Interviewer: The target is a zinc ribbon domain-containing protein from a Candidatus Jordarchaeia archaeon.

Target sequence: MSELRWLGEFDDVDLSEEEFLDLIEEVISNLGFIVVKKDWEEGRILISQKLCYAHSVGSLTFKKDKKHVSITISYEITPYYQNGEINKEAFESEKAKIKDSWKNLCTMIHTLFSRGFTPIPRSKASFCPFCGMEIDWDSRFCKYCGEKLK

Starting binder sequence: GKISKEEAKRAIDIVKEFAAELYEEYLKSENKLDRGQNNIHKLFALVKHLRKETEGDKEVLKEQKEIMREVVKKMGNEELEKDLEDYLLGL

The predicted pose of the binder on its target:
Amino acid sequence: MSELRWLGEFDDVDLSEEEFLDLIEEVISNLGFIVVKKDWEEGRILISQKLCYAHSVGSLTFKKDKKHVSITISYEITPYYQNGEINKEAFESEKAKIKDSWKNLCTMIHTLFSRGFTPIPRSKASFCPFCGMEIDWDSRFCKYCGEKLK
Amino acid sequence: GKISKEEAKRAIDIVKEFAAELYEEYLKSENKLDRGQNNIHKLFALVKHLRKETEGDKEVLKEQKEIMREVVKKMGNEELEKDLEDYLLGL
Repeated sequence: MSELRWLGEFDDVDLSEEEFLDLIEEVISNLGFIVVKKDWEEGRILISQKLCYAHSVGSLTFKKDKKHVSITISYEITPYYQNGEINKEAFESEKAKIKDSWKNLCTMIHTLFSRGFTPIPRSKASFCPFCGMEIDWDSRFCKYCGEKLK
Repeated sequence: GKISKEEAKRAIDIVKEFAAELYEEYLKSENKLDRGQNNIHKLFALVKHLRKETEGDKEVLKEQKEIMREVVKKMGNEELEKDLEDYLLGL
């Protein structure tokens, strides 16, 4: 399976490293990914997604120098064997869902950090779990991606 | 290409250390079947990730698979052992 790679660079991330990592883990978990292993010496988080017929394994690697952050995301998708067999049709369907999930992760990271992120009290703002855009806390639909929120 | 003995040892040791950490969490868990299944998935993900760093070295992969089998065998659950074998086919 071909590996996908996404690269983002952001110049105005006004967070401590701890705050940045906590936010990244929150985003990863809110989008339904499993945190497999954290390797902070390498600036890397290994993450995965498990469905019924397909798995994905990928990593988020970062370098943070004060407010400047570079982020690389890469992943691959593997069929899940059940009793030694692959259901090819189900695998192809779930592969598409997994690709969408990884795209949503990249989009949410881009949305959070490309706007010159500054600490804002979370009680005053909400983020769309589908596209990552900052939205009003009482939104019924995301005004950017259209997904139903409430 | 060809990886050094130090690189091979590191890739095996990373899996061994992680398996030990996951086993300790397994022993503390209230839902051992769910925890064991999650742990197998995490081990699979780590080994899959490391294949690039080891350039597909077959001996390293064989050792890593043995570590996975050993830790799952210690869990003493036939369902987990069966699940593991399905995961190993994906490596």

Designer: All structures and binding effects here are computed, and none has been tested experimentally.

Interviewer: What happens when the binder's Lys42 changes to Ile?

Designer: It is predicted to destabilize the complex severely. In the parent, the best design so far, Lys42 in helix 2 rests against the target's Ile34 and Val36. The mutant has no reliable binding pose. Perhaps branched Ile cannot reach across those residues as flexible Lys does.

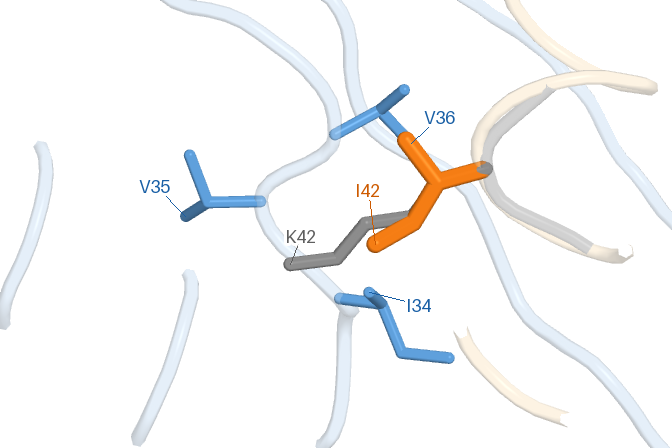
Lys42 to Ile, overlaid on the parent's pose near Ile34 and Val36, with the old side chain gray, the new one orange and target residues blue. These views use one predicted model apiece and draw its polar contacts as dashes; the text follows the consensus of the predictions, so the two can differ.

Interviewer: And Phe44 to Gln, in the same helix?

Designer: The predicted effect is strongly negative. Phe44 packs against the target's His55 and Thr78, whereas the Gln mutant cannot be placed with confidence. A flexible amide probably substitutes poorly for a broad ring.

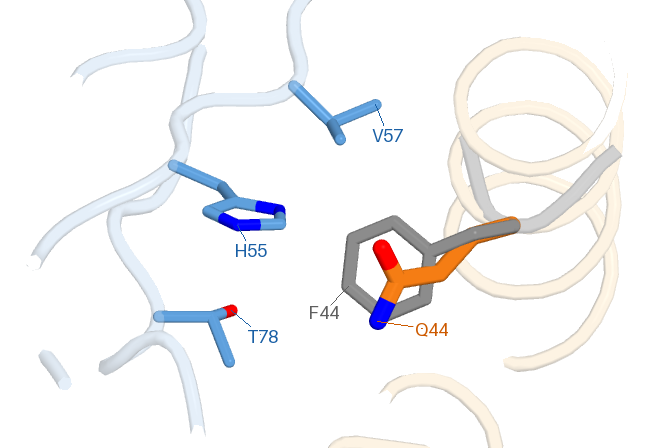
Phe44 to Gln, overlaid on the parent's pose near the target's His55, Val57 and Thr78.

Interviewer: What about Lys42 to His?

Designer: This too is predicted to destabilize the complex greatly, and its docking is uncertain. Both His and Ile lack the length and positive charge of Lys, so either could matter beside the target's Ile34 and Val36.

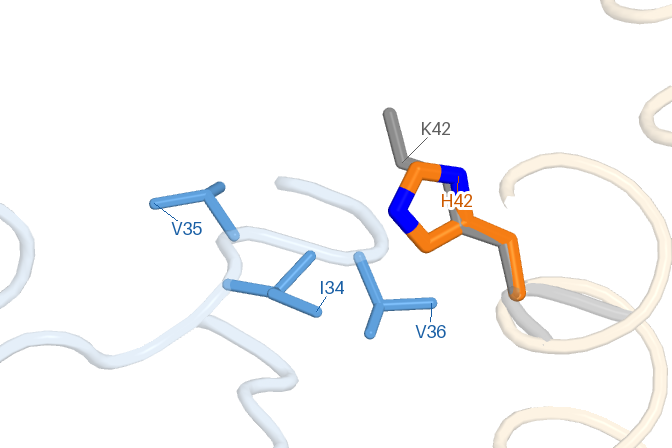
Lys42 to His, overlaid on the parent's pose near the target's Ile34 and Val36.

Interviewer: How does Asp86 to Phe fare, in helix 4?

Designer: Its predicted effect is large and negative. Asp86 nestles against a target loop, touching Tyr81 and Gln82 and hydrogen bonding to the backbone of Asn83 and Gly84. No dependable pose emerges with Phe, which cannot make those bonds and may be too bulky.

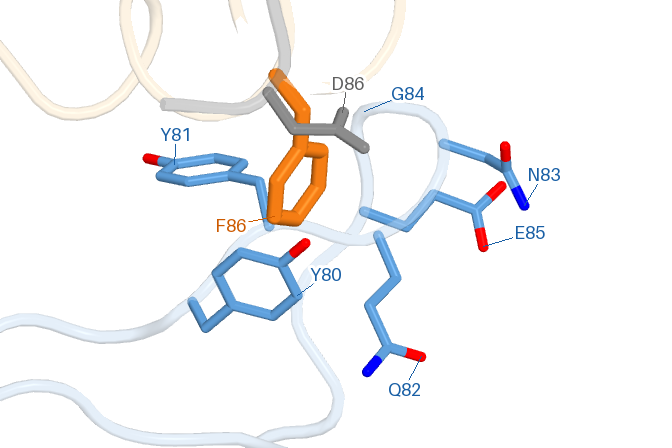
Asp86 to Phe, overlaid on the parent's pose beside the target's Tyr80 through Glu85.

Interviewer: And Phe18 to Leu, in helix 1?

Designer: Predicted stability is essentially unchanged. Leu only grazes the target's Val36, which Phe packed against, and the binder's Lys42 also loses that contact. Possibly in compensation, the binder's Ile14 meets the target's Lys37, and its Lys48 forms a salt bridge with the target's Glu76. The parent keeps Phe.

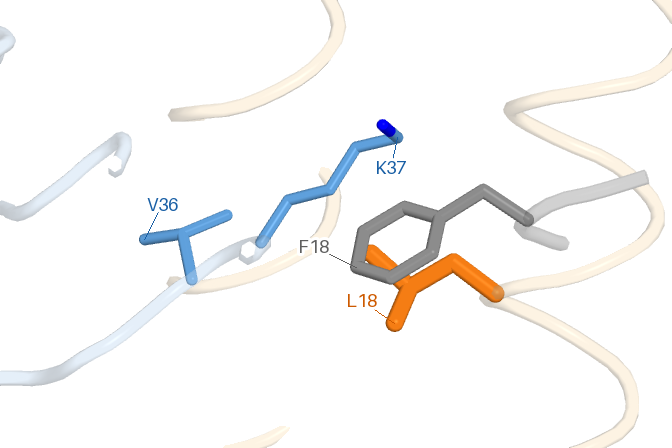
Phe18 to Leu, with the target's Val36 and Lys37.

Interviewer: What does Gly90 to Trp do?

Designer: It is predicted to destabilize the complex sharply. Gly90, in helix 4, just brushes the target's Thr78 and Tyr81, and with Trp the binding arrangement becomes uncertain. There may be no room for so large a ring.

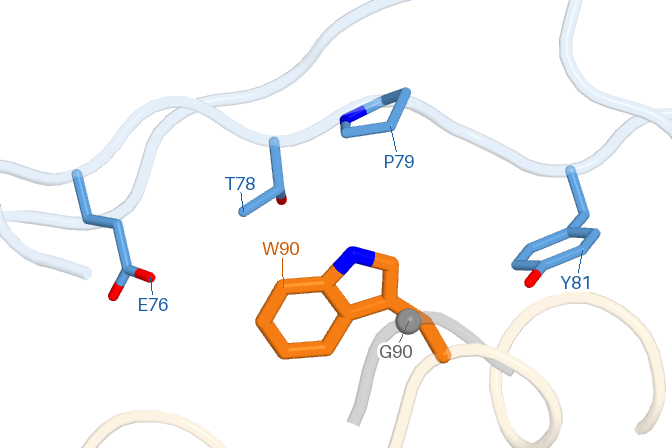
Gly90 to Trp, with the target's Glu76, Thr78, Pro79 and Tyr81.

Interviewer: And Gly1 to Asn?

Designer: The predicted effect is positive, and this mutant becomes the parent. Neither residue, at the binder's very tip, makes lasting contact with the target, so the contacts don't explain the gain.

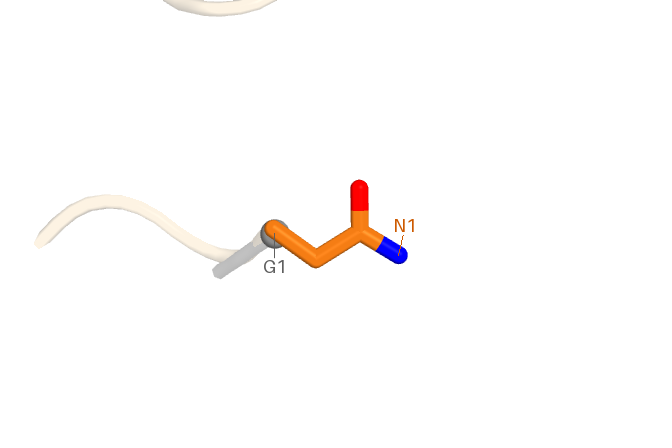
Gly1 to Asn, with no target residue close enough to draw.

Interviewer: What about Ala45 to Asp, in helix 2?

Designer: That change is predicted to destabilize the complex. Asp keeps Ala's packing on the target's Val36 and Val57 and adds hydrogen bonds to its Ser48 and His55. The binder's Lys48 also meets His55, but its His41 loses both packing and a hydrogen bond to Ser48, and its Tyr87 leaves His55. Burying a charge beside the valines and disturbing those neighbors likely costs more than the new bonds return.

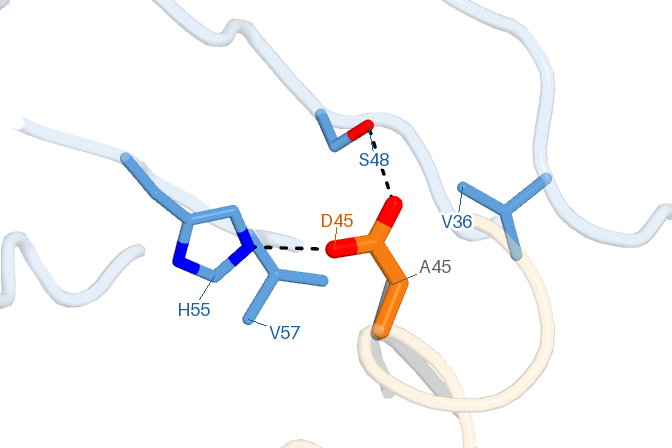
Ala45 to Asp, with the target's Val36, Ser48, His55 and Val57.

Interviewer: And Phe44 to Val?

Designer: Here the predicted effect is heavily negative. Val scarcely reaches the target's His55 and loses Thr78. The binder's Lys48 trades the target's Val57 for hydrogen bonds to those two residues, while the binder's His41 and Tyr87 lose packing on the target's Ser48 and His55, respectively. Together with Gln, this suggests the site needs a large ring, and hydrophobicity alone is insufficient.

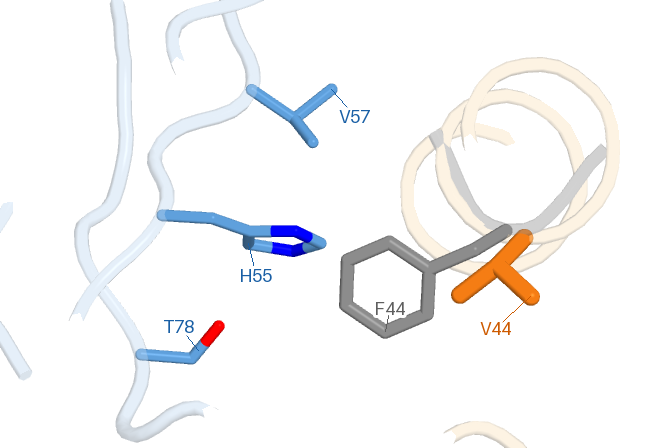
Phe44 to Val, with the target's His55, Val57 and Thr78.

Interviewer: How about Lys82 to Glu, in helix 4?

Designer: The predicted effect is neutral, so the parent stands. Lys hydrogen bonds to the target's Asn83, whereas Glu finds no regular partner, and the binder's Phe18 slips off the target's Lys37. That hydrogen bond seems dispensable.

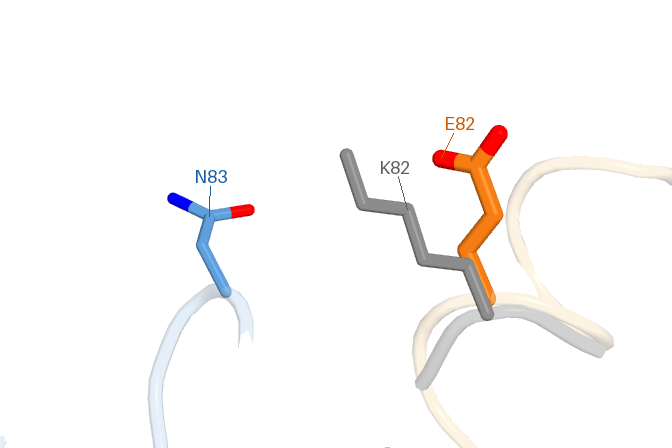
Lys82 to Glu, with the target's Asn83.

Interviewer: And Asn38 to Met, in helix 2?

Designer: It is predicted to stabilize the complex, and it joins Asn1 in the new parent. Asn38 has no consistent target contact, but Met packs against the target's Ile34. Its longer, nonpolar side chain plausibly extends the hydrophobic interface onto that strand.

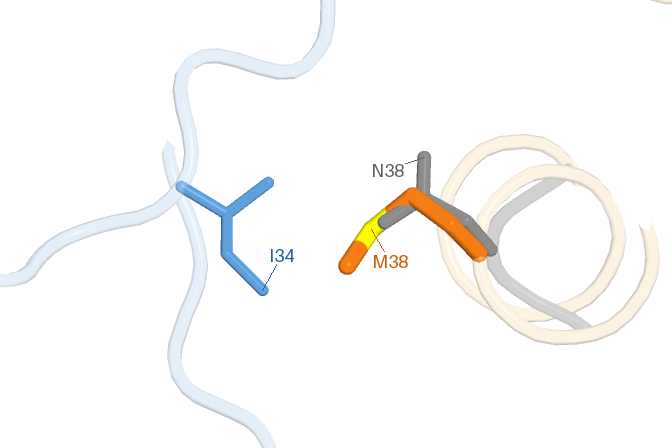
Asn38 to Met, with the target's Ile34.

Interviewer: What does Asp86 to Asn do?

Designer: It leaves predicted stability about level, and Asp stays. In this parent, Asp packs on the target's Tyr80, Tyr81 and Gln82 and hydrogen bonds to the Asn83 backbone. Asn retains only the tyrosines, and hydrogen bonds to Tyr80 instead. Given the Phe result, small size and polarity appear more important than charge.

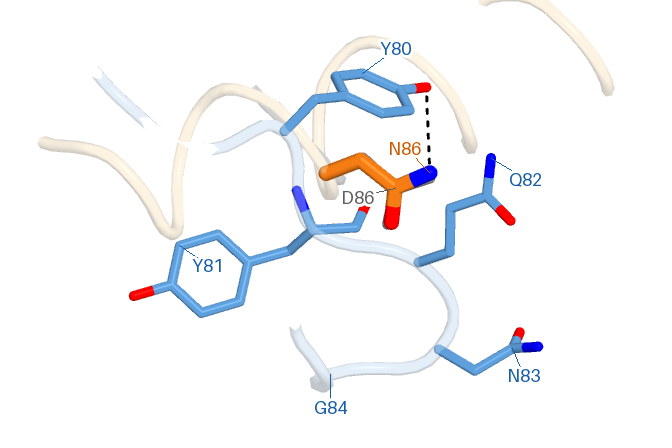
Asp86 to Asn, with the target's Tyr80 through Gly84.

Interviewer: And Lys48 to Val, in helix 2?

Designer: The predicted effect is very negative. Lys48 lies along the target's Val57 and Thr78 and ends in a salt bridge with its Glu76. The Val mutant settles into no trustworthy pose, probably because it lacks both the reach and the charge.

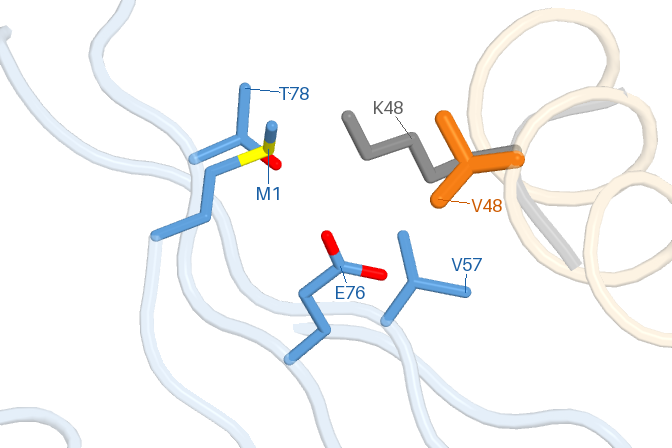
Lys48 to Val, overlaid on the parent's pose near the target's Val57, Glu76 and Thr78.

Interviewer: What about Asp83 to Val, in helix 4?

Designer: No appreciable effect is predicted, and the change is not kept. Both side chains only skim the target's Tyr80, so there seems little contact to gain or lose.

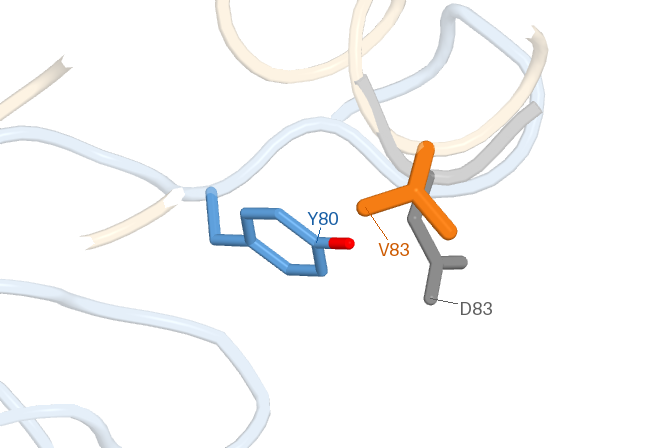
Asp83 to Val, with the target's Tyr80.

Interviewer: And Asp83 to Pro?

Designer: Again the predicted effect is neutral, and Asp remains. Pro has the same glancing contact with the target's Tyr80. It often disrupts helices, so its tolerance here is no general rule.

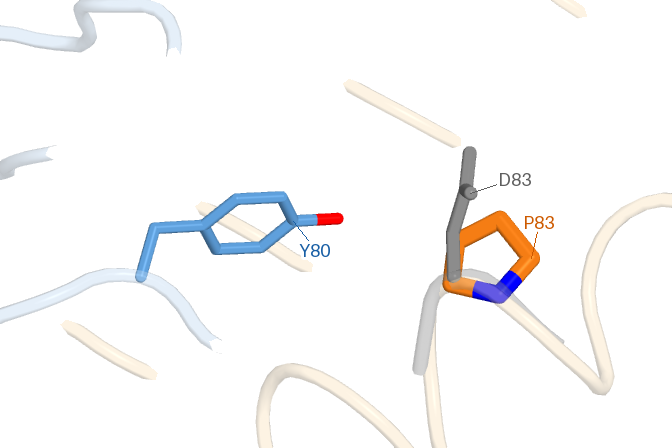
Asp83 to Pro, with the target's Tyr80.

Interviewer: Which design is best overall?

Designer: The one combining Gly1 to Asn and Asn38 to Met. It has a confidently modeled interface and is predicted to form a much more stable complex than the starting design.

Final sequence: NKISKEEAKRAIDIVKEFAAELYEEYLKSENKLDRGQMNIHKLFALVKHLRKETEGDKEVLKEQKEIMREVVKKMGNEELEKDLEDYLLGL

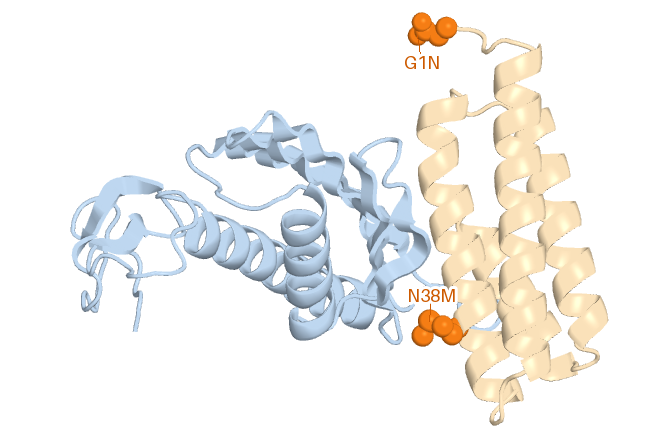
The final complex, with the target pale blue, the binder pale orange and the changed side chains, Asn1 and Met38, as orange spheres.

Interviewer: What does this target want from a binder?

Designer: The predictions favor helix 2 lying across the target's strands, with nonpolar Met at binder position 38, long, positive Lys at 42 and 48, an aromatic ring at 44 and small, uncharged Ala at 45. The binder's His41, Leu46, His49 and Tyr87 add packing, and its Lys52 and Glu53 pair with the target's Glu3 and Arg44, though none of these is varied.

In helix 4, the predictions favor a compact polar residue at 86, against the target's loop, and Gly at 90. Binder positions 18, 82 and 83 tolerate the changes tried. They argue against shortening Lys42 or Lys48, removing the ring at 44, burying an acid at 45, and putting bulky aromatics at 86 or 90.